A glutamate sat amid the helical, largely acidic site on WhiB, a transcriptional regulator from Streptomyces, with a small hydrophobic patch beside it. The binder was a nanobody, numbered here sequentially along its chain.

Target: MENWRMHAACREEDPDLFFPIGSTGPALVQTEEAKAVCRTCPVQAACLEWALENGQDSGVWGGLSENERRALKRRNRRRAEARGGGAA

Starting nanobody: QVQLVESGGGLVQAGGTLKLSCAASGSTSSIYRMAWYRQAPGKQRELVASIRYDGRTYYADSVKGRFTISKDNAENTLYLRMNSLKPEDTAVYYCKASLYSGGRVYLYWGQGTQVTVSS

In silico complex, binder last:
């Protein structure tokens, strides 16, 4: 277990809270509750970094939904390609 | 903004029963889920049970079959009936409310009530 996980606020919660099923209605509210818990978490940034580095495609990690992490990955890829493609 | 006040804690012998109450006041119409957590000395706080606005419940494995969560919507009061109590159930029990408003969830906590189960 990584050291940051020992301090995570989500440890006291039902783990299923962070893995809503679906994208509408009750699942949207569940996603927002998971985010609210993450906003109190002292290791939120470490959790997000780990999820991005380890390819966690589902669930709420580090205060971001799966769609938000997917968008962030696309932006990061575009920024990396722009820097790598900017040589000329 | 919601205020939560727990009551009903106390000292009980193993095998006994207690009923905890959590009275909610303030902007209670936005509450979509309420829950009980507990924290024993030297341990991490843990979820015990929760109830959603639609009546769906959750119970931690350690309390299933022994504890029952319920809510009186007319009085905005959450209950936890605890049967077959064990010394391991000794803890401060906290009430939590989850409010959905403006597309966000807000979390409110009570001050806690002590439950002590003697062997």
């Amino acid at each position: 277990m990584e050291n940051w996980r020992m301090h995570a606020a989500c440890r006291e919660e039902d783990p299923d809270l962070f893995f809503p099923i679906g994208s509408t209605g009750p699942a949207l509210v569940q996603t927002e509750e998971a985010k609210a818990v993450c906003r109190t978490c002292p290791v939120q940034a470490a959790c997000l970094e780990w999820a991005l580095e380890n390819g966690q495609d589902s669930g709420v990690w580090g205060g971001l939904s799966e769609n938000e992490r997917r968008a962030l990955k696309r932006r990061n890829r575009r920024r990396a390609e722009a820097r790598g493609g900017g040589a000329a | 903004q919601v205020q939560l006040v727990e009551s009903g804690g106390g000292l009980v012998q193993a095998g006994g029963t207690l009923k905890l109450s959590c009275a909610a006041s303030g902007s209670t119409s936005s509450i979509y889920r309420m829950a009980w957590y507990r924290q024993a000395p030297g341990k991490q706080r843990e979820l015990v049970a929760s109830i959603r606005y639609d009546g769906r419940t959750y119970y931690a494995d350690s309390v299933k079959g022994r504890f029952t969560i319920s809510k009186d919507n007319a009085e905005n009061t959450l209950y936890l009936r605890m049967n077959s109590l064990k010394p391991e159930d000794t803890a401060v029990y906290y009430c939590k409310a989850s409010l959905y408003s403006g597309g966000r969830v807000y979390l409110y906590w009570g001050q806690g009530t002590q439950v002590t189960v003697s062997s």

That glutamate, the target's Glu33, was met by the nanobody's Tyr32, Arg33 and Ser98. Each design below edited the nanobody's best sequence so far, called the parent sequence, and was compared with it. All structures and binding effects came from computation, with nothing measured.

## Design 1: position 107

Leu107 to Pro, in CDR3, was predicted to destabilize the complex severely. Leucine had rested against the target's Ala36 and Val37, and the variant could not be placed reliably. Proline probably shortened that hydrophobic reach and constrained the backbone.

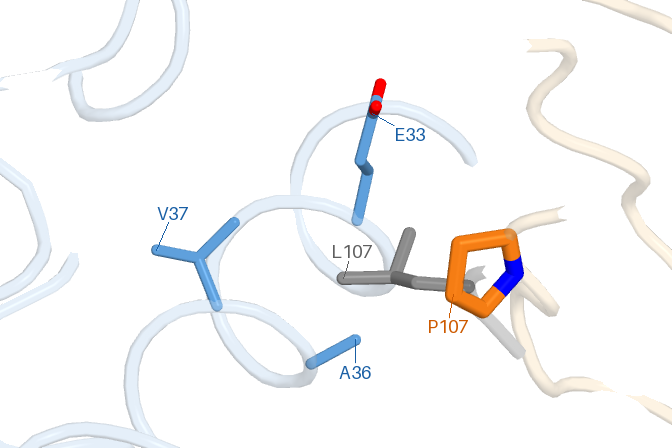
Leu107 to Pro near target Glu33, Ala36 and Val37, with the old side chain gray, the new one orange and target residues blue. Here and below, any dashes link polar atoms that lie close in one sampled model; the text counts only contacts that most of the models share.

## Design 2: positions 32, 33 and 98

Tyr32 to Ile, Arg33 to Lys and Ser98 to Ile together were predicted to weaken binding. All three original residues had made polar bonds to the target's Glu33, which isoleucine's side chain cannot do. No dependable binding mode emerged, and no edit could be singled out.

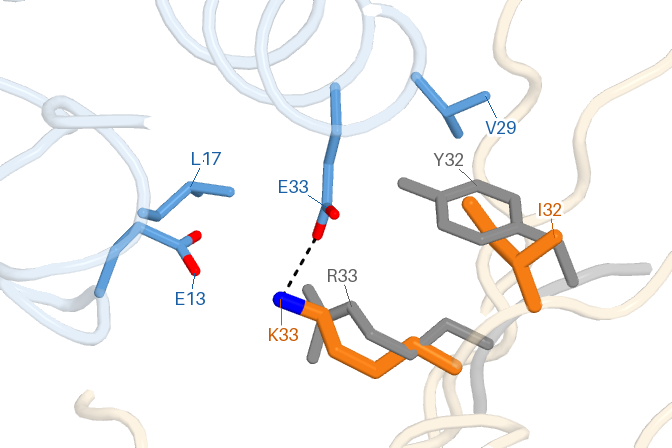
Tyr32 to Ile and Arg33 to Lys near target Glu13, Leu17, Val29 and Glu33.

## Design 3: positions 33, 100 and 103

With Arg33 to Lys, Tyr100 to Arg and Gly103 to Trp, the nanobody was much less likely to bind, by the model. Tyr100 had covered the target's Val29, while Gly103 only grazed its Glu32. The new arrangement was uncertain; charge beside valine or added bulk could have contributed.

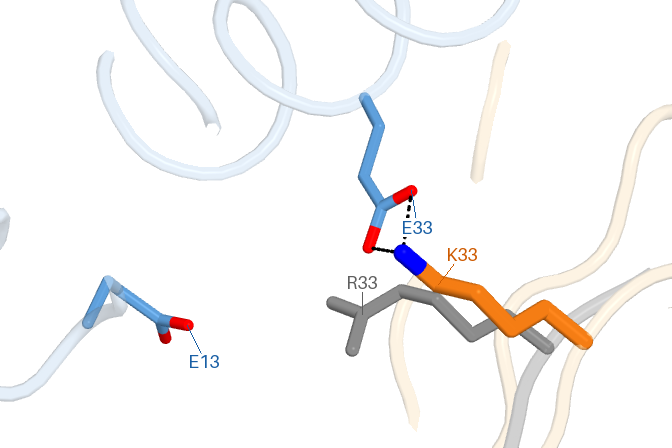
Arg33 to Lys near target Glu13 and Glu33.

## Design 4: positions 58, 100 and 105

Tyr58 to Glu, Tyr100 to Arg and Val105 to Trp were predicted to weaken binding sharply, leaving no reliable placement. Tyr58, in CDR2, had leaned on the target's Asp14, which would repel glutamate. Val105 had nestled against the target's Glu32, Glu33 and Ala36, where tryptophan may have been too large.

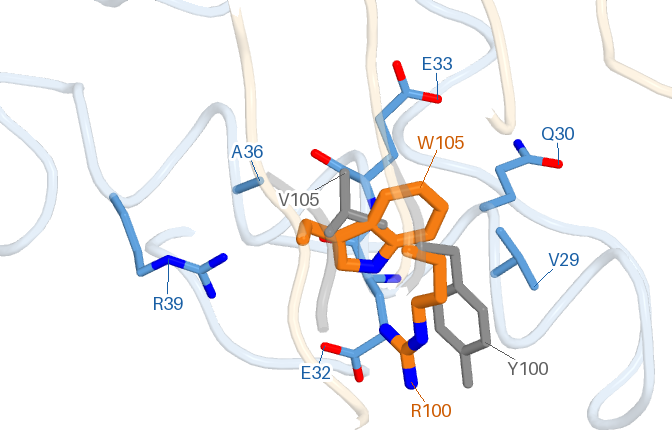
Val105 to Trp and Tyr100 to Arg, overlaid on the parent's pose, near target Val29, Glu32, Glu33 and Ala36.

## Design 5: positions 58, 96 and 107

Combining Tyr58 to His, Lys96 to Arg and Leu107 to Tyr was predicted to destabilize the complex greatly. Lys96 had formed a salt bridge with the target's Glu13. Arginine kept the charge but, like tyrosine at 107, needed more room. Without a trustworthy structure, the cause stayed open.

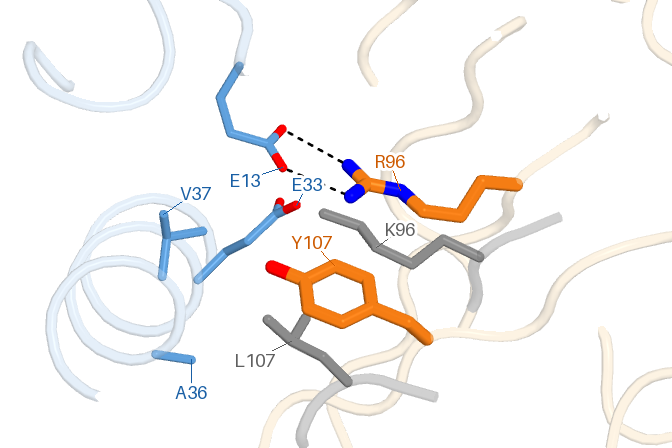
Leu107 to Tyr and Lys96 to Arg near target Glu13, Glu33, Ala36 and Val37.

## Design 6: position 99

Leu99 to Val was predicted to strengthen binding. Neither side chain made steady contact with the target, and the nanobody's Tyr32 lost its hydrogen bond to target Glu33, so the contacts did not explain the gain. Branched valine may have steadied CDR3. This became the parent sequence.

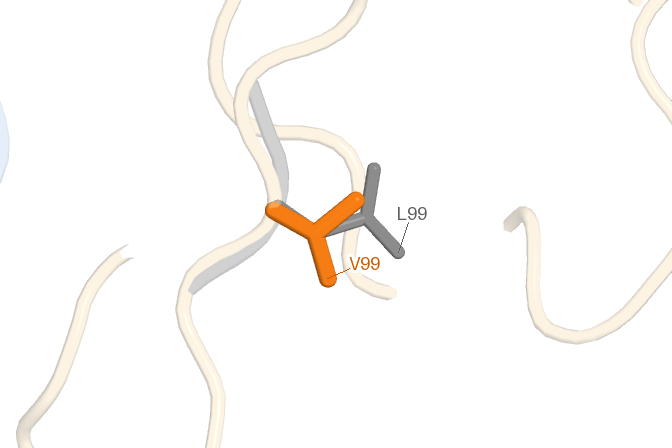
Leu99 to Val, with no target residue close enough to draw.

## Design 7: positions 32, 52 and 58

Tyr32 to His, Arg52 to Thr and Tyr58 to Lys were predicted to stabilize the complex. Lys58 formed salt bridges with the target's Asp14 and Asp16, where tyrosine had only touched Asp14. His32 kept contact with target Val29 but not Glu33, and position 52 had no steady partner before or after. The charge pairing was a plausible but unisolated cause, and all three edits were carried forward.

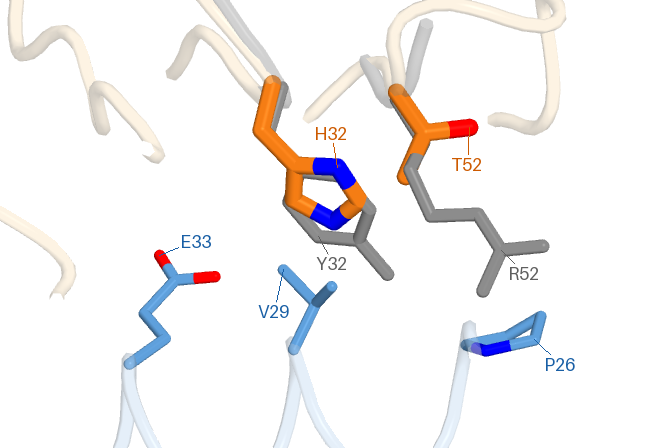
Tyr32 to His and Arg52 to Thr near target Pro26, Val29 and Glu33.

## Design 8: position 100

On its own, Tyr100 to Arg was predicted to weaken binding drastically, and the model found no convincing fit. The ring had offered the target's Val29 a broad, water-shielding face that flexible, charged arginine presumably could not replace. This edit might also have accounted for designs 3 and 4.

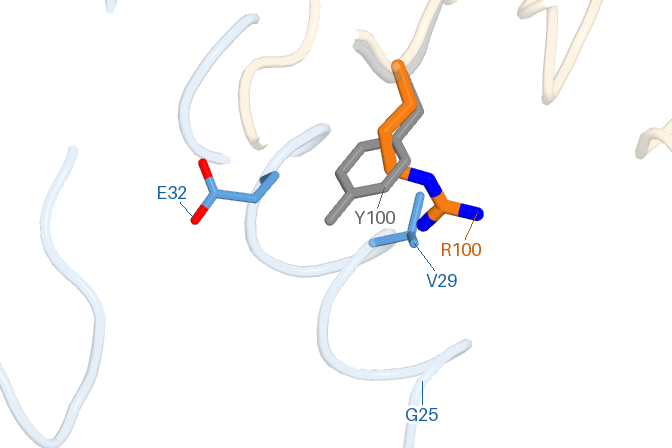
Tyr100 to Arg, overlaid on the parent's pose, near target Gly25, Val29 and Glu32.

## Design 9: positions 100, 105 and 107

Tyr100 to Leu, Val105 to Ala and Leu107 to Tyr made the nanobody far less likely to bind, by the model. These CDR3 positions had covered the target helix from Val29 to Val37. The variant had no settled placement, suggesting that shape mattered as well as hydrophobicity.

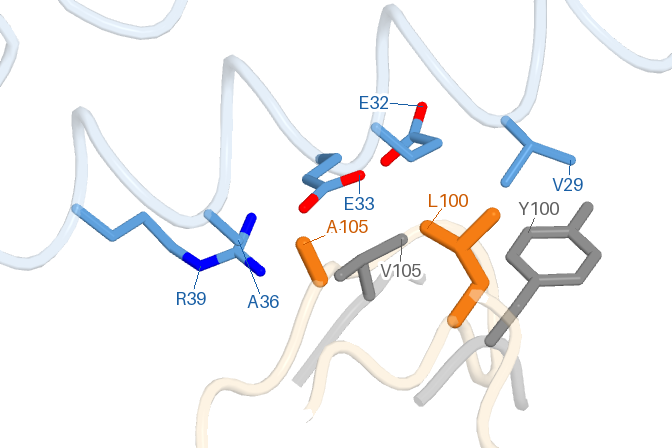
Val105 to Ala and Tyr100 to Leu, overlaid on the parent's pose, near target Val29, Glu32, Glu33 and Ala36.

## Design 10: positions 33, 98 and 105

A large predicted weakening of binding followed Arg33 to Asn, Ser98 to His and Val105 to Lys. Asparagine could not keep the salt bridge to the target's Glu33, and lysine brought a long, charged chain to valine's snug position. The structure was too uncertain to separate these effects.

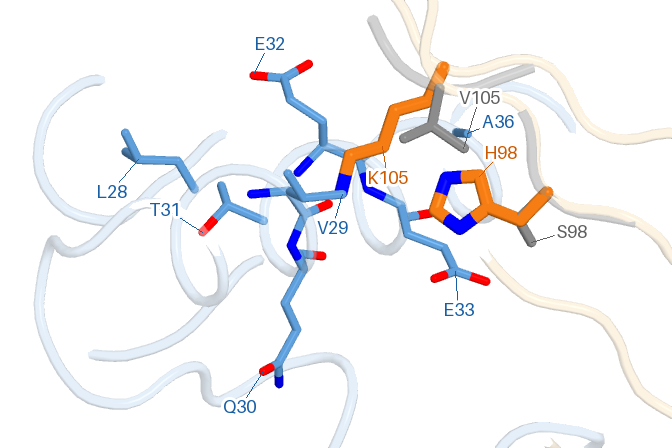
Val105 to Lys and Ser98 to His, overlaid on the parent's pose, near target Val29, Glu32, Glu33 and Ala36.

## Design 11: position 105

Val105 to Asn alone was predicted to destabilize the complex severely, with no credible arrangement remaining. Valine had fitted against the target's Glu32, Glu33 and Ala36 while its backbone hydrogen-bonded to target Arg39. Asparagine is similar in size but polar, so this spot probably called for a nonpolar side chain despite the surrounding acids.

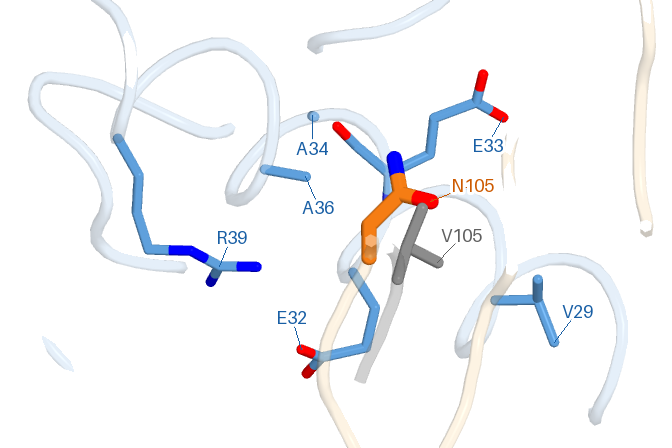
Val105 to Asn, overlaid on the parent's pose, near target Glu32, Glu33, Ala36 and Arg39.

## Design 12: positions 33, 100 and 105

By the model, Arg33 to Tyr, Tyr100 to Ile and Val105 to Tyr left the nanobody much less likely to bind. The edits removed a charge facing target Glu33 and the ring over target Val29, and enlarged position 105. Any of these could explain the lack of a reliable fit.

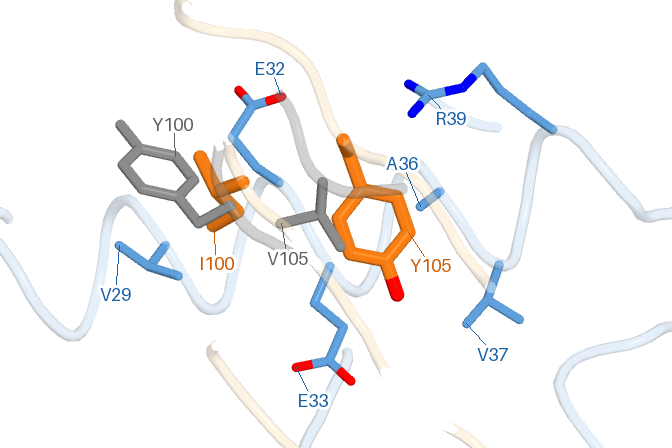
Val105 to Tyr and Tyr100 to Ile, overlaid on the parent's pose, near target Val29, Glu32, Glu33 and Ala36.

## Design 13: position 104

Arg104 to Asp was predicted to weaken binding. Arginine had sat near the target's like-charged Arg39, but aspartate landed near its Glu32, apparently trading one repulsion for another on an acidic surface. The nanobody's Arg33 also lost its close packing with target Glu33.

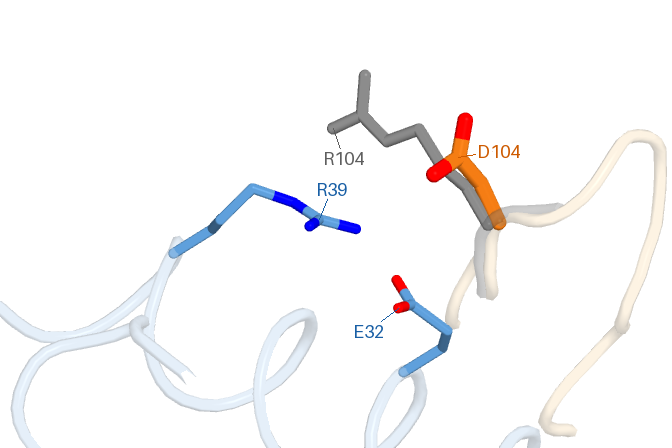
Arg104 to Asp near target Glu32 and Arg39.

## Design 14: positions 33, 98 and 103

Arg33 to Lys, Ser98 to Asp and Gly103 to Asn were predicted to destabilize the complex greatly. Serine had hydrogen-bonded to the target's Glu33, which aspartate would likely repel. That remained an inference, since the edits came together and yielded no dependable structure.

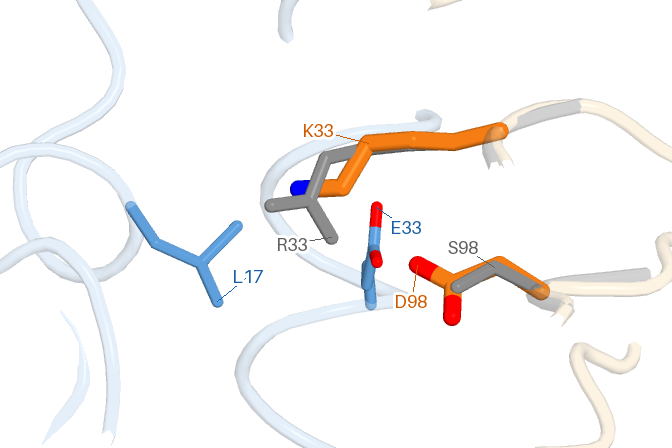
Arg33 to Lys and Ser98 to Asp, overlaid on the parent's pose, near target Leu17 and Glu33.

## Design 15: positions 32, 58 and 98

His32 to Ser, Lys58 to Arg and Ser98 to Phe were predicted to strengthen binding. Phe98 gave up serine's hydrogen bond but lay against the target's Leu17, Glu33 and Val37, plausibly burying hydrophobic surface. Ser32 left target Val29 and supplied a hydrogen bond to Glu33 instead. Arg58 kept the salt bridges and pressed against target Asp16, while the nanobody's Tyr100 gained contact with target Glu32. The credit was shared, and this became the parent sequence.

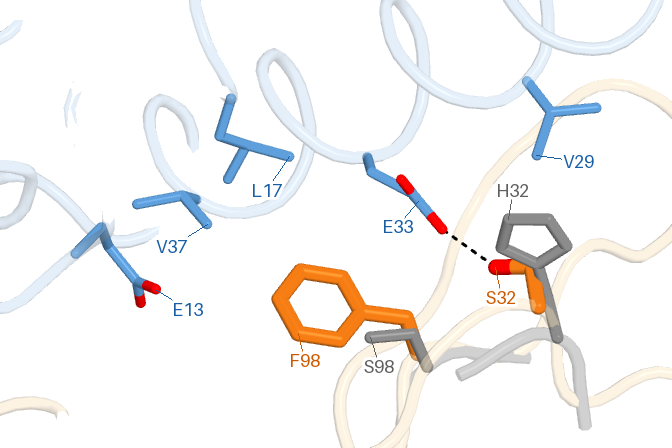
Ser98 to Phe and His32 to Ser near target Leu17, Val29, Glu33 and Val37.

## Design 16: positions 53, 103 and 105

Tyr53 to Phe, Gly103 to Ser and Val105 to Ile left predicted binding essentially unchanged. Ile105 kept valine's contacts, Ser103 still only brushed target Glu32, and Phe53 lost a faint touch on target Pro26. The nanobody's Trp109 reached target Glu12, while Tyr100 slipped off target Glu32. The parent sequence was retained.

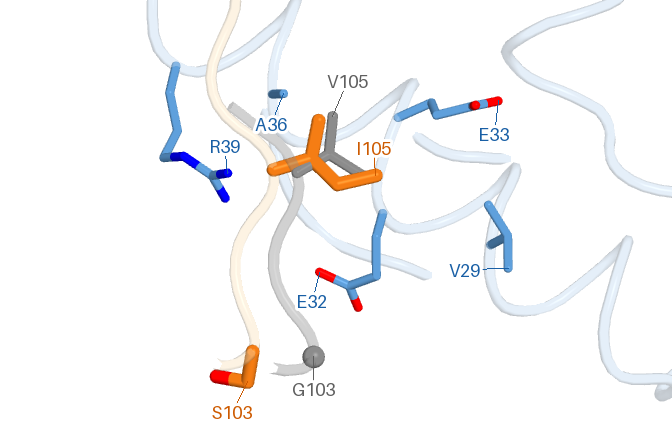
Val105 to Ile and Gly103 to Ser near target Glu32, Glu33, Ala36 and Arg39.

## The resulting nanobody

Design 15 was best overall, carrying Tyr32 to Ser, Arg52 to Thr, Tyr58 to Arg, Ser98 to Phe and Leu99 to Val relative to the start. Its predicted binding was much stronger, though the modelled interface was only moderately certain.

Final sequence: QVQLVESGGGLVQAGGTLKLSCAASGSTSSISRMAWYRQAPGKQRELVASITYDGRTRYADSVKGRFTISKDNAENTLYLRMNSLKPEDTAVYYCKAFVYSGGRVYLYWGQGTQVTVSS

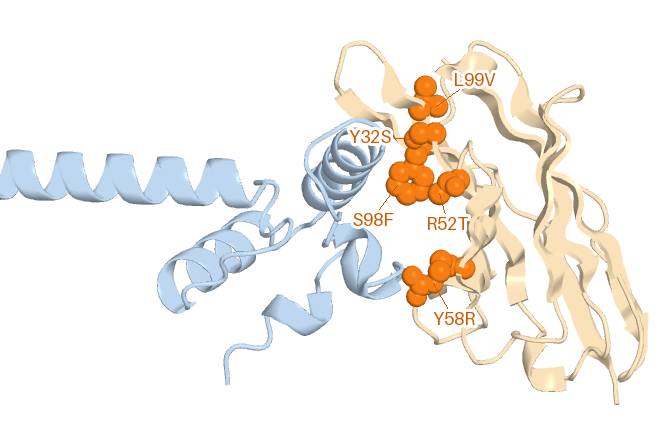
The whole final complex, with the target pale blue, the nanobody pale orange and side chains differing from the start as orange spheres.

## What WhiB asks of a binder

The predictions favored positive side chains facing the target's acids: nanobody Arg33 at Glu33, Lys96 at Glu13, Arg45 at Glu12, and arginine or lysine at 58 for Asp14 and Asp16. Framework Tyr37 and the Leu47 backbone, never edited, added hydrogen bonds to target Glu13 and Glu12.

They also favored fitted hydrophobic residues in CDR3: Tyr100 over target Val29, valine or isoleucine at 105 against Ala36, Leu107 against Ala36 and Val37, and Phe98 reaching Leu17, accompanied by Ser32 bonding to Glu33. Valine at 99 helped without steady contact.

Single edits argued against proline at 107, arginine at 100, asparagine at 105 and aspartate at 104. Combined edits cautioned, less firmly, against replacing Arg33, placing acids at 58 or 98, or putting large rings at 105 or 107.